Biochemist: A phenylalanine stands out from a helix beside two methionines at this site on PTS lactose transporter subunit IIB, from Bacillota.

The target sequence is: MKILVVCGHGLGSSFMVEMNAQEALRQLNAPSDIEVEHSDIMTASPEMADLFICGRDLAENAERLGDVLVLDNILDKAELQQKLAEKLQQLNMI

The starting minibinder, 63 residues long, is: NNGVSPEELAAQLREFFAEFALGLARLAMQAEEAESEGDKRFVRRMARKFVRDFLRELRRILQ

Backbone model:
Amino acid sequence: MKILVVCGHGLGSSFMVEMNAQEALRQLNAPSDIEVEHSDIMTASPEMADLFICGRDLAENAERLGDVLVLDNILDKAELQQKLAEKLQQLNMI
Amino acid sequence: NNGVSPEELAAQLREFFAEFALGLARLAMQAEEAESEGDKRFVRRMARKFVRDFLRELRRILQ
Repeated sequence: MKILVVCGHGLGSSFMVEMNAQEALRQLNAPSDIEVEHSDIMTASPEMADLFICGRDLAENAERLGDVLVLDNILDKAELQQKLAEKLQQLNMI
Repeated sequence: NNGVSPEELAAQLREFFAEFALGLARLAMQAEEAESEGDKRFVRRMARKFVRDFLRELRRILQ
């Protein structure tokens, strides 16, 4: 499984969300073979990942990508962990 | 010929350094929490990725 963080705010914000996602996966005891990367919304395409993560500001633009987890506050680690846990439980991965 | 105005370049550099500072702060947090060799390898890997991505962006701004 591959997760792609898509953020239009800049590389620092994308990097923070990617690191927060990696930490959340460890705390949830998710499968260790889940890959997390980041990409620009302009270069992202549906085949690049199984799950996409973006902020609310990009949610409309990200609809074309498929399965999108939308964050209201991309800096909120608890929100990310909660929503990621719900998604992974839905997929029977945790 | 002034392709990019001095004002536009300054704005791009301000944004670049603001994003760079956010990434550094997040790396520092992770490094402070790193105890195992696995934790330290993770921090080093993410630090290399951070530097690579930001050098590429800086080159794009300054070209």

Structural biologist: The structures and the effects of every mutation are computed predictions, not measurements.

Biochemist: In binder helix 1, E19 hydrogen-bonds to target S13 and the backbone of G12. Is E19T expected to enhance affinity or reduce it?

Structural biologist: Expected to reduce it, and no reliable complex emerges. Threonine is probably too short to reach those partners.

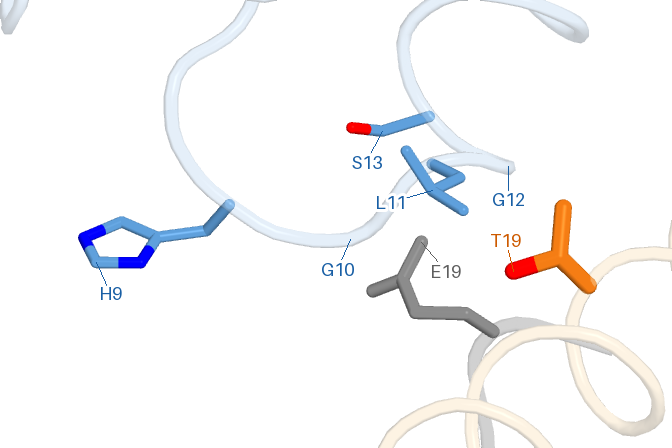
E19T beside target H9 to S13, with the old side chain gray, the new one orange and target residues blue. These views use one predicted model apiece and draw its polar contacts as dashes; a bond that most other predictions lack is treated as absent in the text.

Biochemist: F50, in binder helix 2, rests against target F15. With F50M, is binding predicted to drop?

Structural biologist: Yes, predicted to drop, with the binder's placement uncertain. Target F15 may prefer a flat ring to a flexible chain.

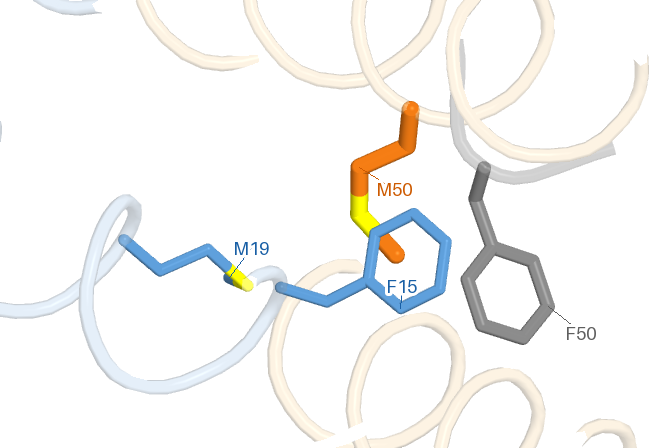
F50M with target F15 and M19.

Biochemist: The binder's R26, in helix 1, touches target M16, M19 and N20 and pairs with E23, but sits near positively charged K77. Does R26Y favor binding or disfavor it?

Structural biologist: It strongly favors predicted binding and becomes the current lead. Tyrosine keeps both methionine contacts and a hydrogen bond to target N20. Binder Q30 gains a hydrogen bond to target K77, and binder D39 a salt bridge to target R26. Ring packing and relief of repulsion plausibly outweigh the lost charge pair.

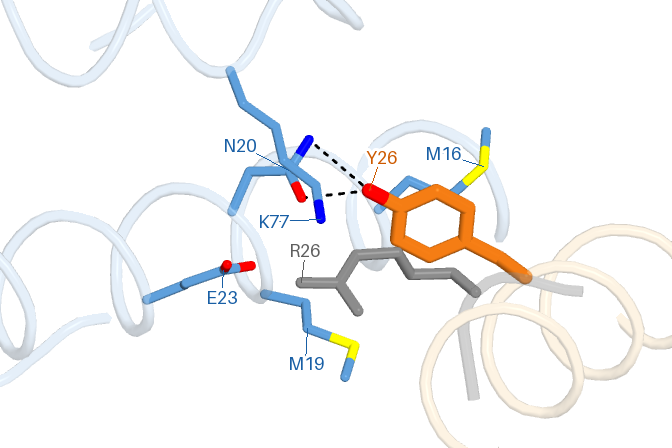
R26Y among target M16, M19, N20, E23 and K77.

Biochemist: Binder F42, in helix 2, lies across target M19, Q22, E23 and R26. What's the effect of F42E?

Structural biologist: Negative, as modelled. Glutamate forms a salt bridge with target R26, which apparently cannot replace the ring's broad packing.

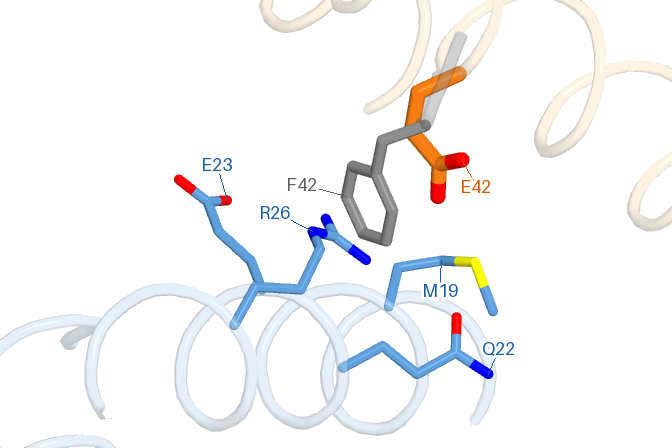
F42E with target M19, Q22, E23 and R26.

Biochemist: Binder E19 holds the target backbone at G12 and S13, while binder K49 pairs with target E18 and E37. Is E19F/K49R expected to enhance or reduce affinity?

Structural biologist: Expected to reduce it sharply, leaving no convincing docking. Phenylalanine cannot make those hydrogen bonds, a likely cause, though the two mutations aren't separated.

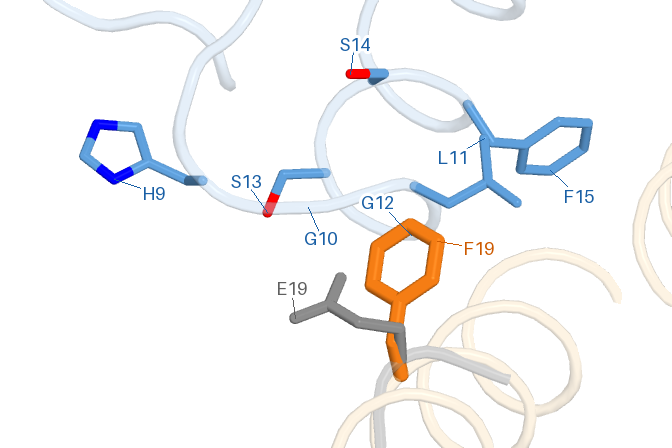
E19F, laid onto the earlier design's pose, beside target H9 to F15.

Biochemist: Assume F42M replaces the ring covering target M19, Q22, E23 and R26. Is binding predicted to drop?

Structural biologist: No, predicted to stay about level, so the current lead keeps F42. Methionine still meets target Q22 and R26, suggesting a long nonpolar chain suffices.

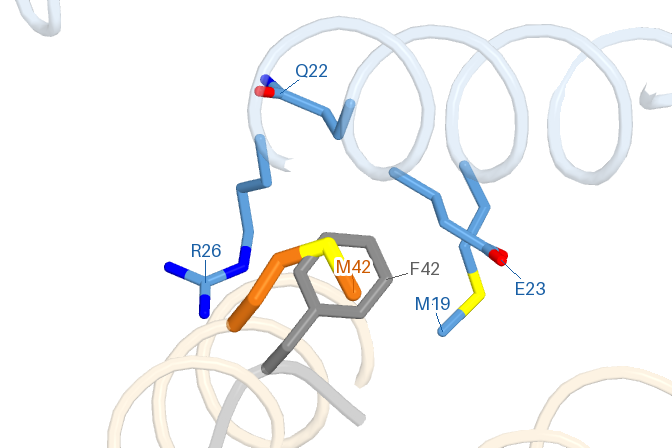
F42M against target M19, Q22, E23 and R26.

Biochemist: Binder L27, in helix 1, nestles against target F15 and M19, and binder F42 shares that methionine. Does L27Y/F42E favor binding?

Structural biologist: It heavily disfavors it in the prediction, with no dependable arrangement of the chains. F42E is unfavorable alone, and tyrosine may add crowding.

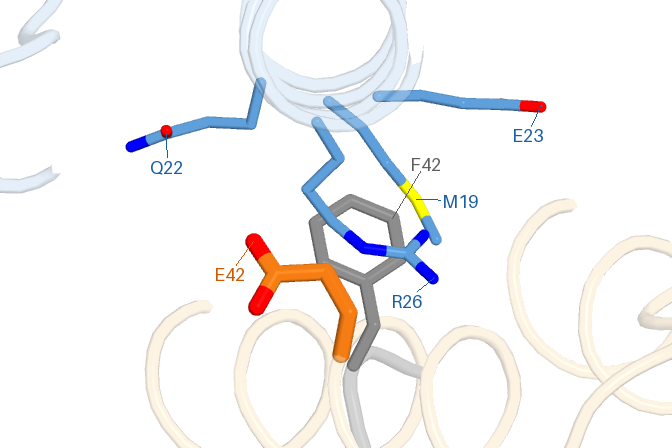
F42E, laid onto the earlier design's pose, with target M19, Q22, E23 and R26.

Biochemist: Binder F54, in helix 2, touches target L11. What's the predicted effect of F54W?

Structural biologist: Negative. Tryptophan still touches that leucine, which gains binder F50 as a neighbor and loses binder E57. These contacts don't clearly explain the decline.

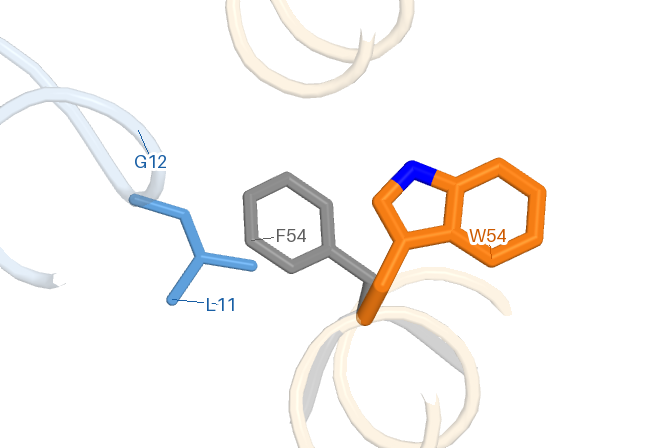
F54W near target L11 and G12.

Biochemist: Binder E15, in helix 1, grazes target H9, and binder F42 spans the target helix from M19 to R26. Should E15V/F42S enhance affinity or reduce it?

Structural biologist: A large reduction is expected, and the binding geometry is unresolved. Small, polar serine probably gives up the ring's packing, but valine's share is unknown.

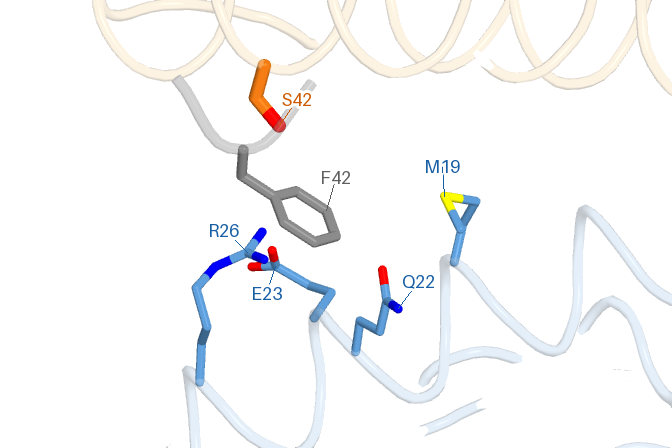
F42S with target M19, Q22, E23 and R26.

Biochemist: Binder D39, in helix 2, has that salt bridge to target R26. Given D39P, is binding predicted to drop?

Structural biologist: Yes, predicted to drop steeply, with no trustworthy complex. Proline removes the charge and may also distort the helix.

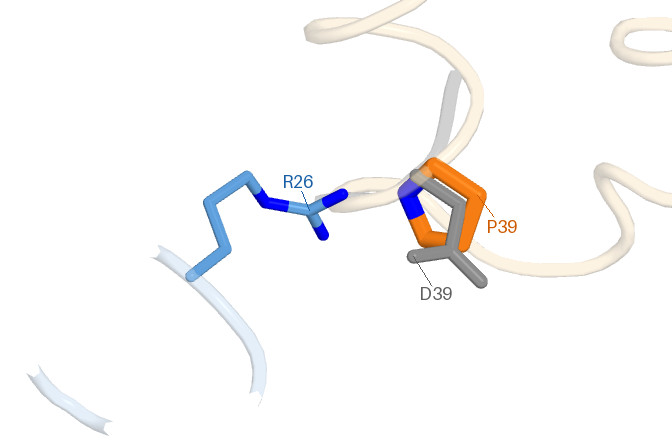
D39P beside target R26.

Biochemist: Binder E19 lies over target G10 and G12 and bonds to the backbone of G12 and S13. Does E19Q favor binding or disfavor it?

Structural biologist: Favors it, as computed, so it joins R26Y in the current lead. Glutamine keeps those contacts and adds a hydrogen bond to the backbone of target H9. Its amide can donate as well as accept, which likely suits this loop better than a carboxylate.

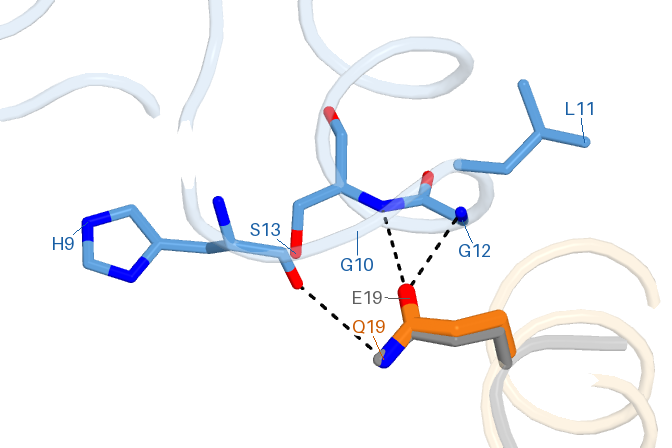
E19Q beside target H9 to S13.

Biochemist: Binder Q19 now bonds to the target backbone at H9, G12 and S13. What does Q19N do?

Structural biologist: Negative, by prediction. Asparagine stays against the loop, but of those bonds retains only the one to target G12. One carbon shorter, it presumably cannot span the rest.

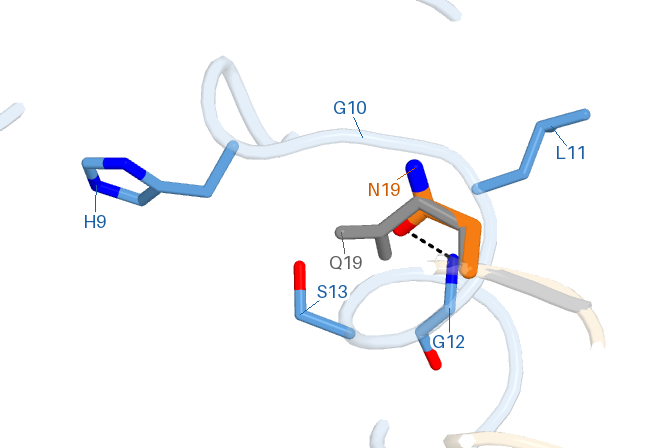
Q19N with target H9 to S13.

Biochemist: Q19A removes that backbone-binding amide altogether. Is it expected to be affinity-enhancing or affinity-reducing?

Structural biologist: Expected to be greatly reducing. Alanine merely touches target L11, and the missing hydrogen bonds are the likely reason.

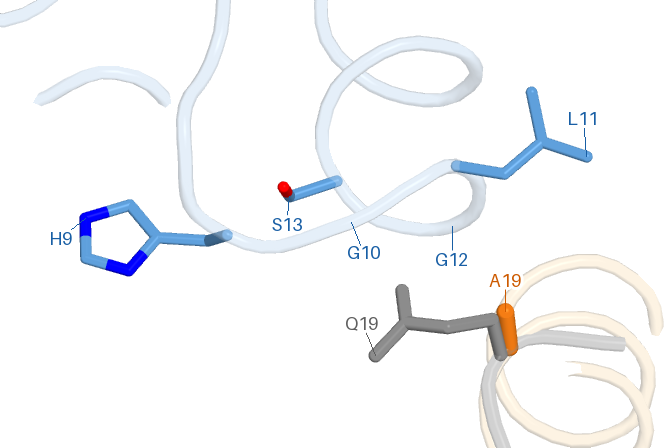
Q19A near target H9 to S13.

Biochemist: In the current lead, E15 has no consistent target partner. Suppose E15H is introduced. Is binding predicted to drop?

Structural biologist: No, predicted to stay roughly level, and it isn't carried forward. Histidine only brushes target H9 and G10, seemingly too lightly to matter.

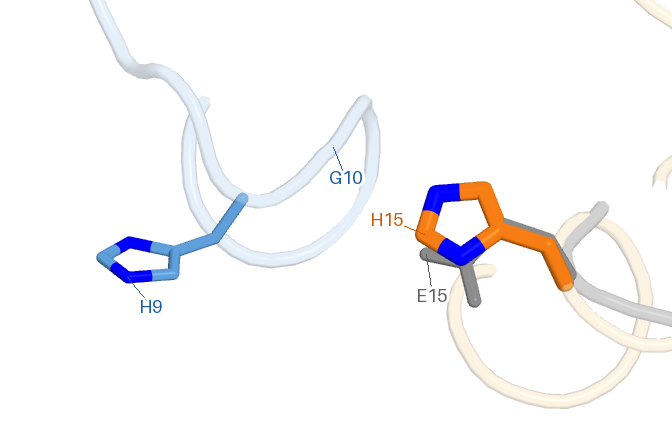
E15H near target H9 and G10.

Biochemist: Q19E/F50H changes both the binder's glutamine at the target loop and its ring against target F15. Does that favor binding or disfavor it?

Structural biologist: Neither, it seems from the prediction, so the current lead stands. Glutamate loses the bond to target H9, while histidine touches target L11 and F15. Since glutamate alone ranks below glutamine, histidine may compensate, perhaps through added packing around target L11.

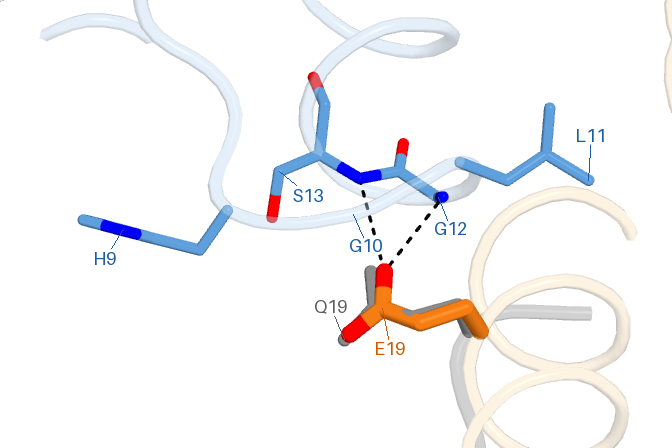
Q19E beside target H9 to S13.

Biochemist: What about L27Y alone, replacing the leucine against target F15 and M19?

Structural biologist: Strongly negative for predicted binding, with no well-defined docking. Tyrosine is probably too bulky for that nonpolar niche.

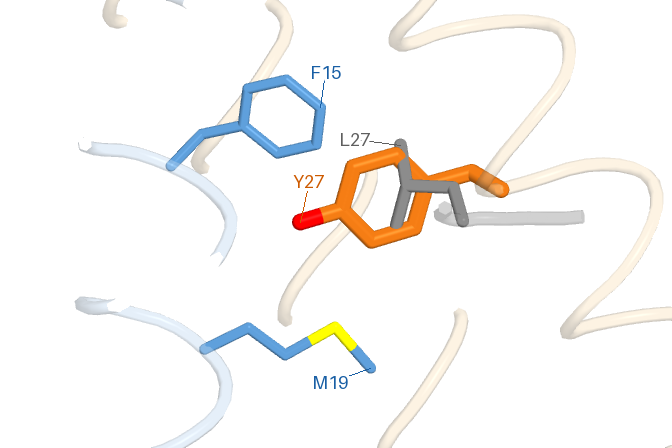
L27Y with target F15 and M19.

Biochemist: Neither E15 nor F16, in binder helix 1, touches the target consistently. Is E15H/F16L expected to enhance affinity or reduce it?

Structural biologist: Expected to enhance it, making this the current lead. Histidine hydrogen-bonds to the backbone of target H9, and leucine settles against target L11, as do binder Q19 and F50. E15H alone is neutral, so leucine may help seat the loop, though whether it needs the histidine is unknown.

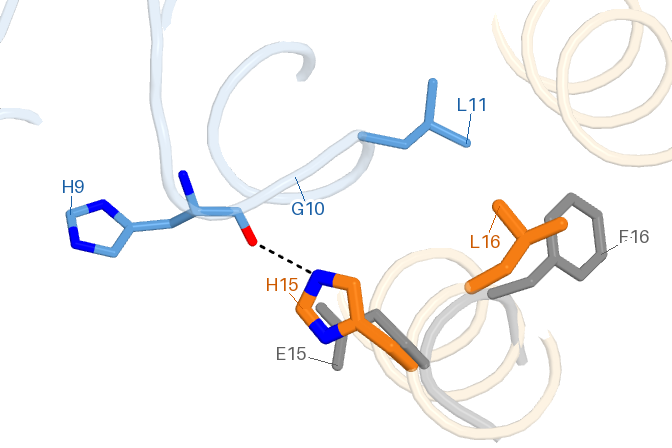
E15H/F16L with target H9, G10 and L11.

Biochemist: Which variant ranks best overall?

Structural biologist: E15H/F16L/E19Q/R26Y, which ranks far above the start and has a confidently predicted interface.

Its sequence is: NNGVSPEELAAQLRHLFAQFALGLAYLAMQAEEAESEGDKRFVRRMARKFVRDFLRELRRILQ

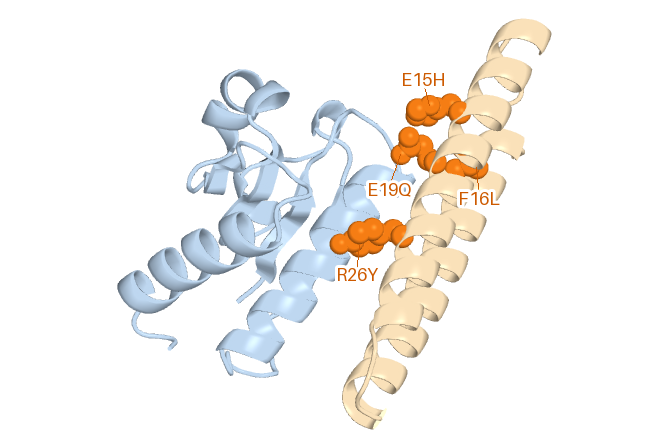
The whole final complex, with the target pale blue, the binder pale orange and side chains that differ from the start as orange spheres.

Biochemist: So what does this target want from a binder?

Structural biologist: At the target's H9 to S13 stretch, the predictions favor backbone hydrogen bonds from glutamine at binder position 19, supported by H15 and L16 together. Over the target's F15, M16 and M19 patch, they favor a binder with tyrosine at 26, leucine at 27, phenylalanine or methionine at 42, and a ring at 50. At the edges, binder D39 and K49 meet opposite charges, and binder F54 covers target L11.

On the binder, the predictions argue against short side chains at 19, arginine at 26, tyrosine at 27, proline at 39, glutamate at 42, methionine at 50 and tryptophan at 54.